Fitting a nanobody to a charged helix on an M67 metallopeptidase

A protein surface that mixes charged and oily side chains poses an awkward problem. Covering the oily parts is favorable, but it also strips water from the neighboring arginines and glutamates, which then need new partners. The site here, a helix and nearby loops on an M67 family metallopeptidase from a Rhodospirillaceae bacterium, is such a surface, and the binder is a nanobody. However reasonable they look, all the structures and binding outcomes that follow are computed, not measured.

Target sequence: MIQLDKFQFEQIEQAARAAYPAECCGLLVGKRTAETVTLSRIVPSVNLLADQGNDRFEIDPQIRINLERELRGSDDSIVGHYHSHPDHPAQPSETDLEQAFEPDLIWLIVSVRDDEATDVKAHMIDPATGTFVEISCQVK

Starting nanobody: QVQLQESGGGLVQAGGSLRLSCAASGSSISNAYVGWYRQAPGKQREFVAISYKGYIYYAGSVKGRFTISRDNAKNTVYLQMNSLEPEDTAVYYCNVLGPGGDYWGQGTQVTVSA

Predicted structure:
Amino acid sequence: MIQLDKFQFEQIEQAARAAYPAECCGLLVGKRTAETVTLSRIVPSVNLLADQGNDRFEIDPQIRINLERELRGSDDSIVGHYHSHPDHPAQPSETDLEQAFEPDLIWLIVSVRDDEATDVKAHMIDPATGTFVEISCQVK
Amino acid sequence: QVQLQESGGGLVQAGGSLRLSCAASGSSISNAYVGWYRQAPGKQREFVAISYKGYIYYAGSVKGRFTISRDNAKNTVYLQMNSLEPEDTAVYYCNVLGPGGDYWGQGTQVTVSA
Repeated sequence: MIQLDKFQFEQIEQAARAAYPAECCGLLVGKRTAETVTLSRIVPSVNLLADQGNDRFEIDPQIRINLERELRGSDDSIVGHYHSHPDHPAQPSETDLEQAFEPDLIWLIVSVRDDEATDVKAHMIDPATGTFVEISCQVK
Repeated sequence: QVQLQESGGGLVQAGGSLRLSCAASGSSISNAYVGWYRQAPGKQREFVAISYKGYIYYAGSVKGRFTISRDNAKNTVYLQMNSLEPEDTAVYYCNVLGPGGDYWGQGTQVTVSA
């Protein structure tokens, strides 16, 4: 299960609307406990592939590396990332699966249509099958 | 402790090639971000290339000319630099960022003459 607050949820929805019809993306920072991941920060990234189509994203690796350096020694870590699906469901694509090199990360996907966010779902790789499964997403 | 030893720098004419090496000791690079950065005199250190698992990414100014690679068996990171330009003149630093820490080499000078 992933937990985020209302402000974090709205920040992600706003990013998806602002990027439409391109994909937005960014990093999720928080803490893992036994069954729960609790978000503490949303870190937006420029989508390096935004001008190459509306069906792809790439997070700026400098943003990722700088964040890893910042978080060392703290209780927080990078726990996942988010991106939007303009005019498509909040479900992982085949391209998303091909890019899932870090199976422990949460994938938060926002469906957006006509620049209005319509659905937000969380996914992760099931270690038994190597495919995405939906996980519970709770806004507190 | 983790130590990084760069080698392969030097003086080269424009259009030439160099291969930088970074040998790591004290920890495996297999699950680490490995990368190359550079700093020209009077400028800020800048990103050149990063390798992490299946991802490889280059700064726009070197894309198509530079190639990062790693040999996990030798615990070594490489940077193949082709079609060198005077603007590539800088001290090049190896970086390994992993669970054990953030480690930097001492740097190797690359000088590209016109």

Residues are numbered sequentially along each chain, not by an antibody scheme. Each candidate makes one or more swaps in the reference, the best design so far.

At the start, all three of the nanobody's variable loops take part. Y33 in CDR1 lies against target R64, I65 and E68. In CDR2, I50 meets target I65, Y52 meets E102, Y55 meets F101 and Y57 meets P61. In CDR3, N95, L97 and D102 gather around target R69. The framework adds F47 against target Q62 and W104 against R69.

The first candidate combines Y52K in CDR2 with G101E and D102I in CDR3, and it is a poorer predicted binder. In the reference, Y52 hydrogen-bonds to target E102, G101 grazes target R72, and D102 forms a salt bridge with target R69. Isoleucine cannot keep that charge pair, a plausible cost, but the variant has no reliable modelled placement and the swaps cannot be judged separately.

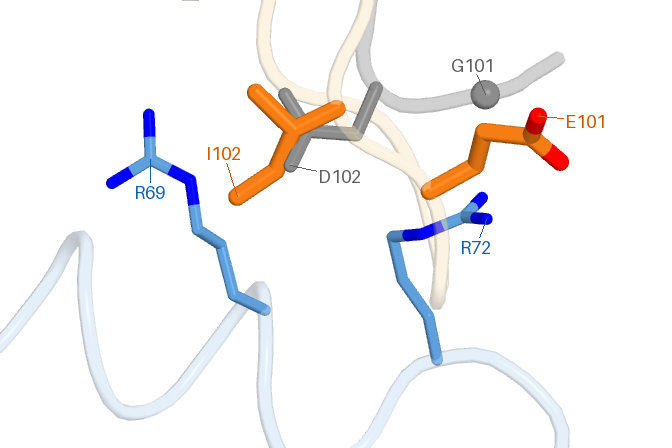
D102I and G101E laid onto the reference pose near target R69 and R72, with old side chains gray, new ones orange and target residues blue. Throughout, dashed lines are the polar contacts of just the one model drawn; the discussion ignores those that don't recur across predictions.

Y33A in CDR1 with Y55T in CDR2 leaves predicted binding about the same, so the reference stays. Alanine gives up the tyrosine's hydrogen bond to target R64 and only brushes I65, while threonine loses target F101. Binder Y52, however, trades its hydrogen bond to target E102 for one to E68 and settles against I65. One tyrosine seems to be covering for another.

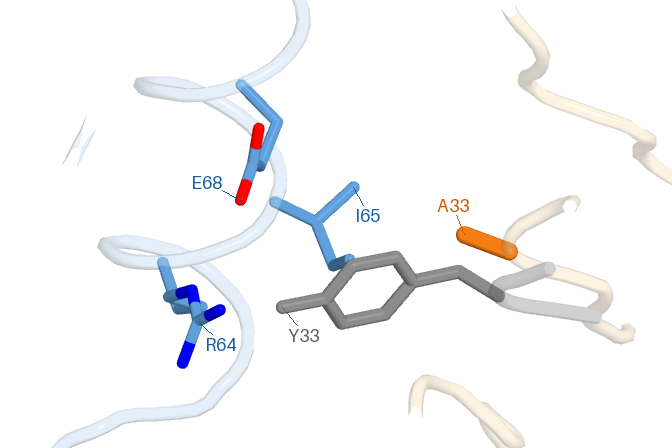
Y33A beside target R64, I65 and E68.

Y33N, together with G98Q and D102Y in CDR3, is expected to reduce affinity. Asparagine offers target R64, I65 and E68 much less surface than the ring does, glutamine adds bulk near target R72, and tyrosine brings no negative charge to R69. Any of these could matter, since the model cannot place the variant with confidence.

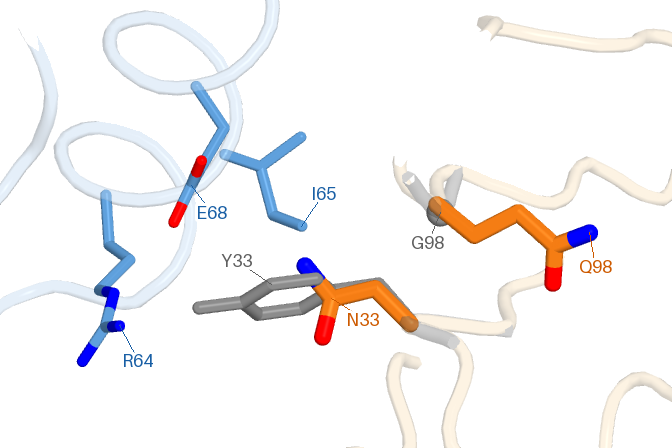
Y33N and G98Q overlaid on the reference pose, with target R64, I65 and E68.

With Y57L in CDR2 and L97Y in CDR3, the nanobody is less likely to bind, by the model. Y57 normally rests on target P61, and L97 fits against target I65 and R69. The new contacts are uncertain, but a long, rigid tyrosine may be a poor match for the space that leucine fills.

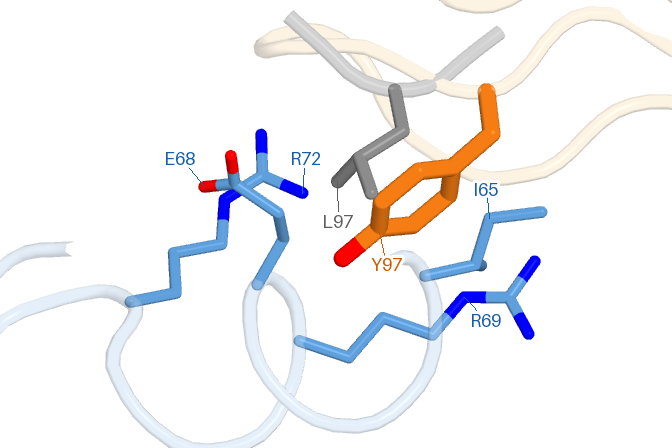
L97Y among target I65, E68, R69 and R72.

I50M and Y57P, both in CDR2, give a far better predicted binder, which becomes the reference. Each position keeps its partner, M50 on target I65 and P57 on target P61, but the surroundings shift. Framework F47 now also reaches target P61, framework K63 forms a salt bridge with target E58, and Y55 moves from target F101 to R64. Meanwhile Y33 stops leaning on target R64, and Y52 loses its hydrogen bond to target E102.

Flexible methionine can mold itself around a branched isoleucine, and proline offers a compact nonpolar ring while restraining the backbone. Together they may let the framework sit more snugly against the target, though neither swap is tested alone.

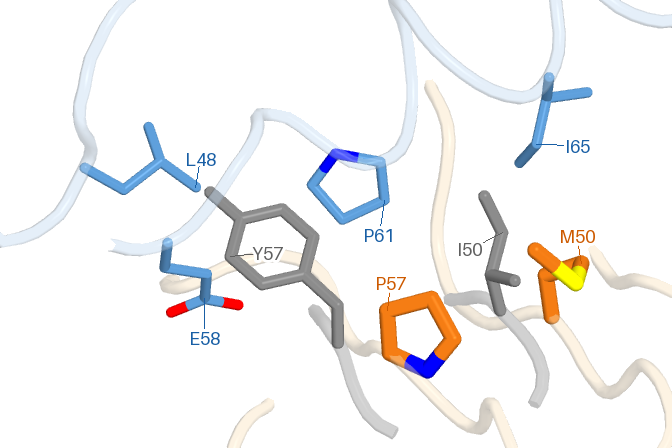
Y57P and I50M with target L48, E58, P61 and I65.

M50E and Y55E, again in CDR2, are expected to hurt badly. Methionine's contact with target I65 and tyrosine's with R64 give way to no dependable binding arrangement. Glutamate near an arginine sounds attractive, but at position 50 it would press a charge against a hydrocarbon, probably losing water with nothing in return.

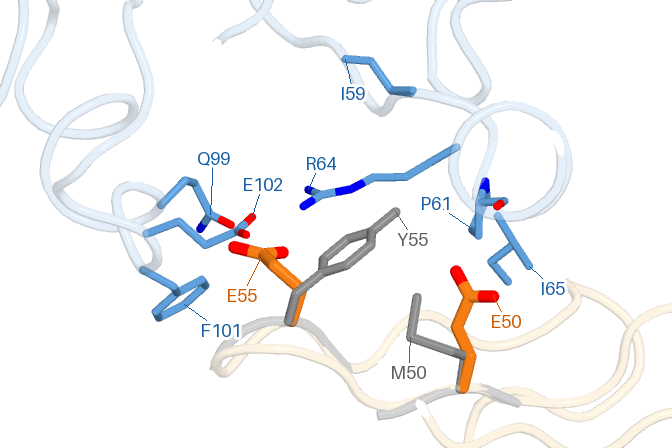
M50E and Y55E laid onto the reference pose, near target residues including R64, I65, F101 and E102.

Pairing Y52V with L97H makes a much poorer predicted binder. By now Y52 only skims target R64 and E102, whereas L97 lies against E68 and R69. That makes the polar histidine the likelier culprit, although the model offers no trustworthy complex to check.

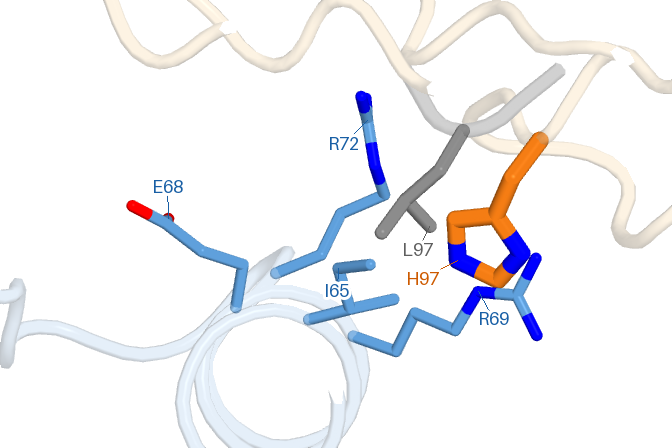
L97H beside target I65, E68, R69 and R72.

The next candidate carries G54I and P57F in CDR2 plus D102A in CDR3, and is expected to reduce affinity sharply. It adds bulk where G54 just reaches target F101, returns a large ring to the spot facing target P61, and deletes the carboxylate that pairs with target R69. With its placement unresolved, both crowding and the missing salt bridge remain possible causes.

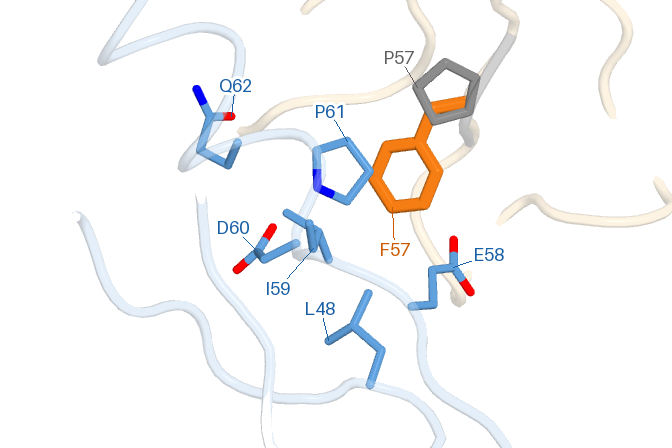
P57F overlaid on the reference pose, with target L48 and E58 through Q62.

G54D alone makes no real difference to predicted binding and is not kept. Aspartate rests against target F101, which glycine hardly reaches. A new contact need not be a gain, perhaps because a charged group is an indifferent partner for a nonpolar ring.

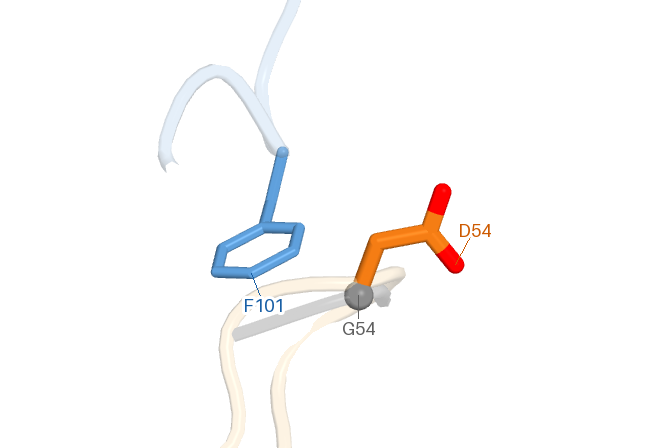
G54D next to target F101.

Combining K53R and G54D in CDR2 with G101S in CDR3 is expected to enhance affinity, and all three swaps enter the reference. Neither lysine nor arginine at 53 holds a steady contact, and D54 again meets target F101. The notable change is around target R72, which now has backbone hydrogen bonds with binder S101 and G98 and a salt bridge with binder D102. Since G54D is neutral alone, it is tempting to infer that serine, less flexible than glycine, steadies CDR3 around this arginine. A contribution from the other swaps cannot be excluded.

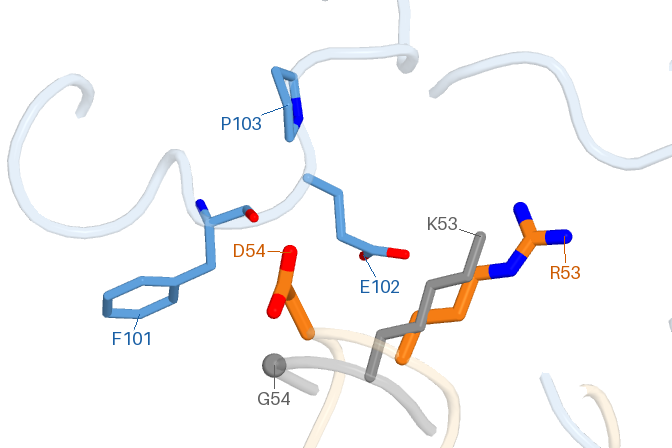
G54D and K53R near target F101, E102 and P103.

V34A, in CDR1, yields a better predicted binder and is carried forward too. Neither valine nor alanine has a lasting contact with the target, but neighboring Y33 gains contact with target I65. The effect is presumably indirect, with a smaller side chain inside the nanobody letting the tyrosine adjust its seat.

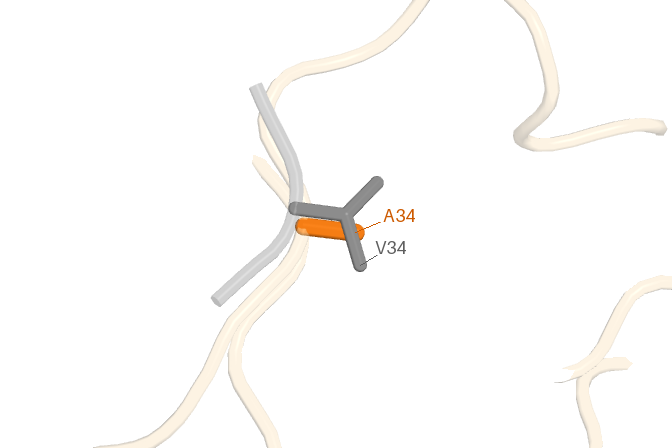
V34A, with no target residue close enough to be drawn.

Y33K with the CDR3 swaps G98A and G100L is far less likely to bind, by the model. Y33 in the reference covers target I65 and E68 and hydrogen-bonds to E68. Lysine makes a salt bridge with that glutamate but leaves I65. A98 keeps the backbone hydrogen bond with target R72, and L100 stays as marginal as the glycine it replaces. Elsewhere, F47 loses target Q62 and N95 loses its hydrogen bond to target R69. The new charge pair apparently cannot pay for these losses.

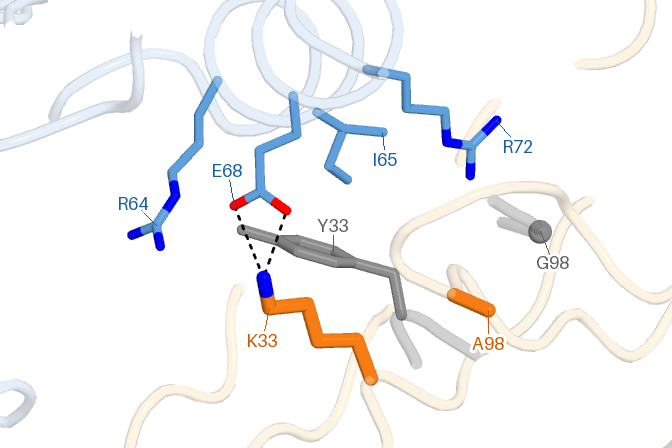
Y33K and G98A with target R64, I65, E68 and R72.

On its own, Y33R is expected to hurt a great deal. Arginine could in principle pair with target E68, yet no convincing complex emerges. It is probably a poor substitute for the aromatic ring over target I65, and it brings positive charge close to target R64.

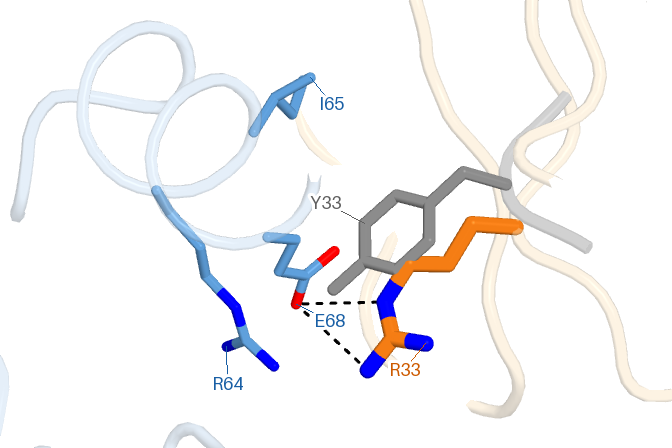
Y33R facing target R64, I65 and E68.

The single swap D102Y produces a far poorer predicted binder. Aspartate bridges target R69 and R72. With tyrosine, the nanobody is modelled in a different pose, where the new ring lies against target C24, V46 and N47 and hydrogen-bonds to the backbone of S45. This suggests that the negative charge helps anchor CDR3 at the two arginines.

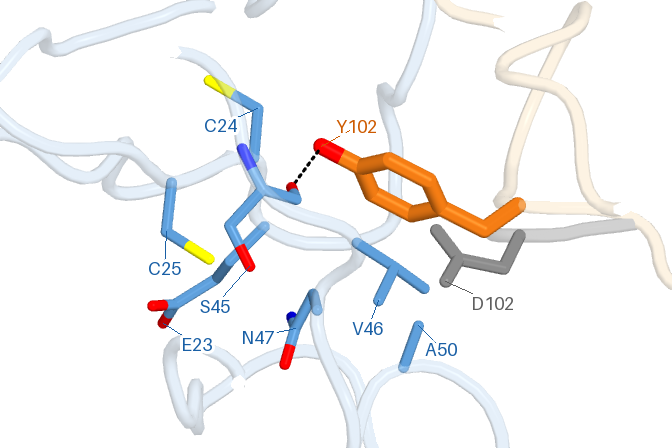
D102Y with the old binder laid onto the new pose, near target residues including C24, S45, V46 and N47.

Y33D, Y55M and L97Y, one swap in each loop, are expected to reduce affinity greatly. They disturb Y33 on target I65 and E68, Y55 on target R64 and E102, and L97 on target R69, and the model settles on no clear alternative. Repulsion between the new aspartate and target E68 is one possible reason among several.

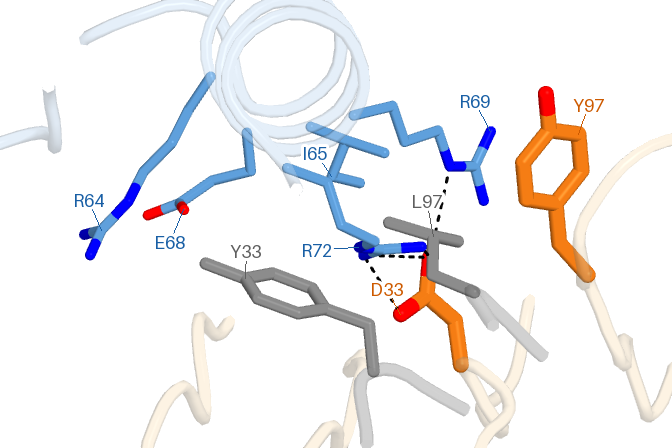
Y33D and L97Y with target R64, I65, E68, R69 and R72.

The model rates a candidate with D54S, G98K and D102N as much less likely to bind. In the reference, D54 touches target F101, while G98 and D102 help hold target R72. The variant's contacts are unreliable, but its charges suggest an explanation. Asparagine keeps aspartate's shape without its charge, and lysine adds a positive group near the already positive target R69 and R72.

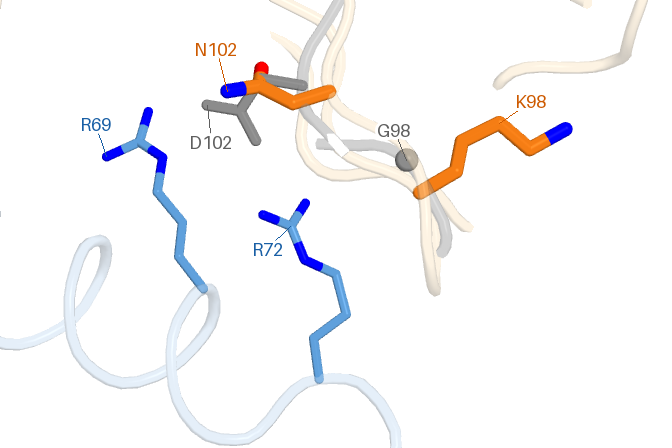
D102N and G98K overlaid on the reference pose beside target R69 and R72.

G98W, in CDR3, is expected to hurt. Tryptophan makes only glancing contact with target R72, and the backbone hydrogen bonds linking binder positions 98 and 101 to that arginine disappear. L97 and D102 now lean on target R72, and P99 gains a backbone hydrogen bond with target G73. The loop seems to rearrange around the bulky residue without recovering what it loses.

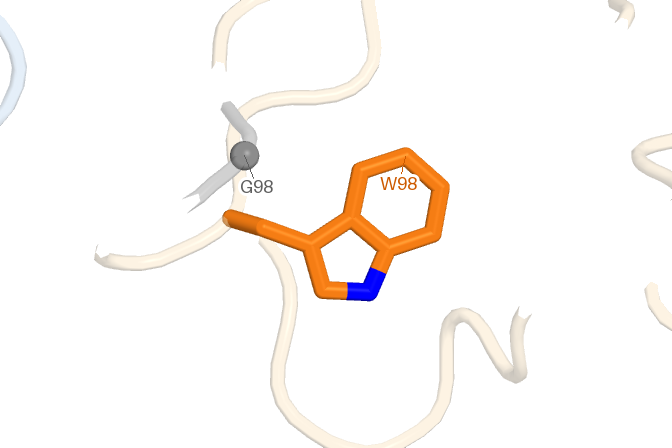
G98W with the old binder laid onto the new pose and no target residue near enough to be drawn.

L97Y by itself is a much poorer predicted binder. Locally, tyrosine looks richer than leucine, extending from target R69 to E68 and R72 and hydrogen-bonding to the backbone of E68. But target R72 loses both its backbone hydrogen bond with binder G98 and its salt bridge with binder D102. The ring appears to win its contacts at the expense of more valuable ones.

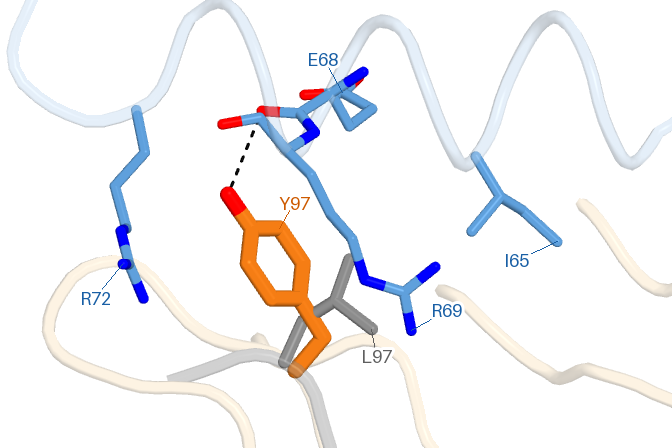
L97Y against target I65, E68, R69 and R72.

The best design overall carries V34A, I50M, K53R, G54D, Y57P and G101S. It is a far better predicted binder than the starting nanobody, and its interface is modelled with confidence.

Final nanobody: QVQLQESGGGLVQAGGSLRLSCAASGSSISNAYAGWYRQAPGKQREFVAMSYRDYIPYAGSVKGRFTISRDNAKNTVYLQMNSLEPEDTAVYYCNVLGPGSDYWGQGTQVTVSA

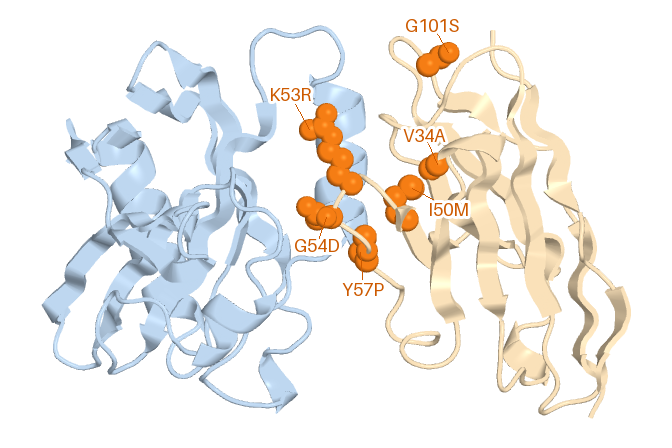
The whole final complex, with the target pale blue, the binder pale orange and side chains that differ from the start as orange spheres.

At target R69 and R72, the predictions favor a negative charge supported by hydrogen bonds. Binder D102 pairs with both arginines, N95 and framework Y37 hydrogen-bond to R69, and G98 and S101 hold R72 through backbone hydrogen bonds. Leucine at 97 and glycine at 98 seem to leave room for this network. Every candidate that replaces binder D102, L97 or G98 fares worse, including a single swap at each.

Over target P61, Q62 and I65, they favor nonpolar surface from binder F47 and the M50 and P57 pair. Tyrosine suits position 33, where it covers target I65 and hydrogen-bonds to E68, with a small alanine beside it at 34. It is not indispensable, since alanine at 33 is tolerated in an early candidate where Y52 moves in. At the rim, binder K63 pairs with target E58, Y55 rests on target R64 and E102, and D54 meets target F101, though positions 54 and 55 each tolerate some change.

The predictions argue against charged side chains facing target I65, loss of the negative charge at binder 102, and large rings at binder 97 or 98. An added contact is worth pursuing here only if the nonpolar cover and the network around the two arginines survive it.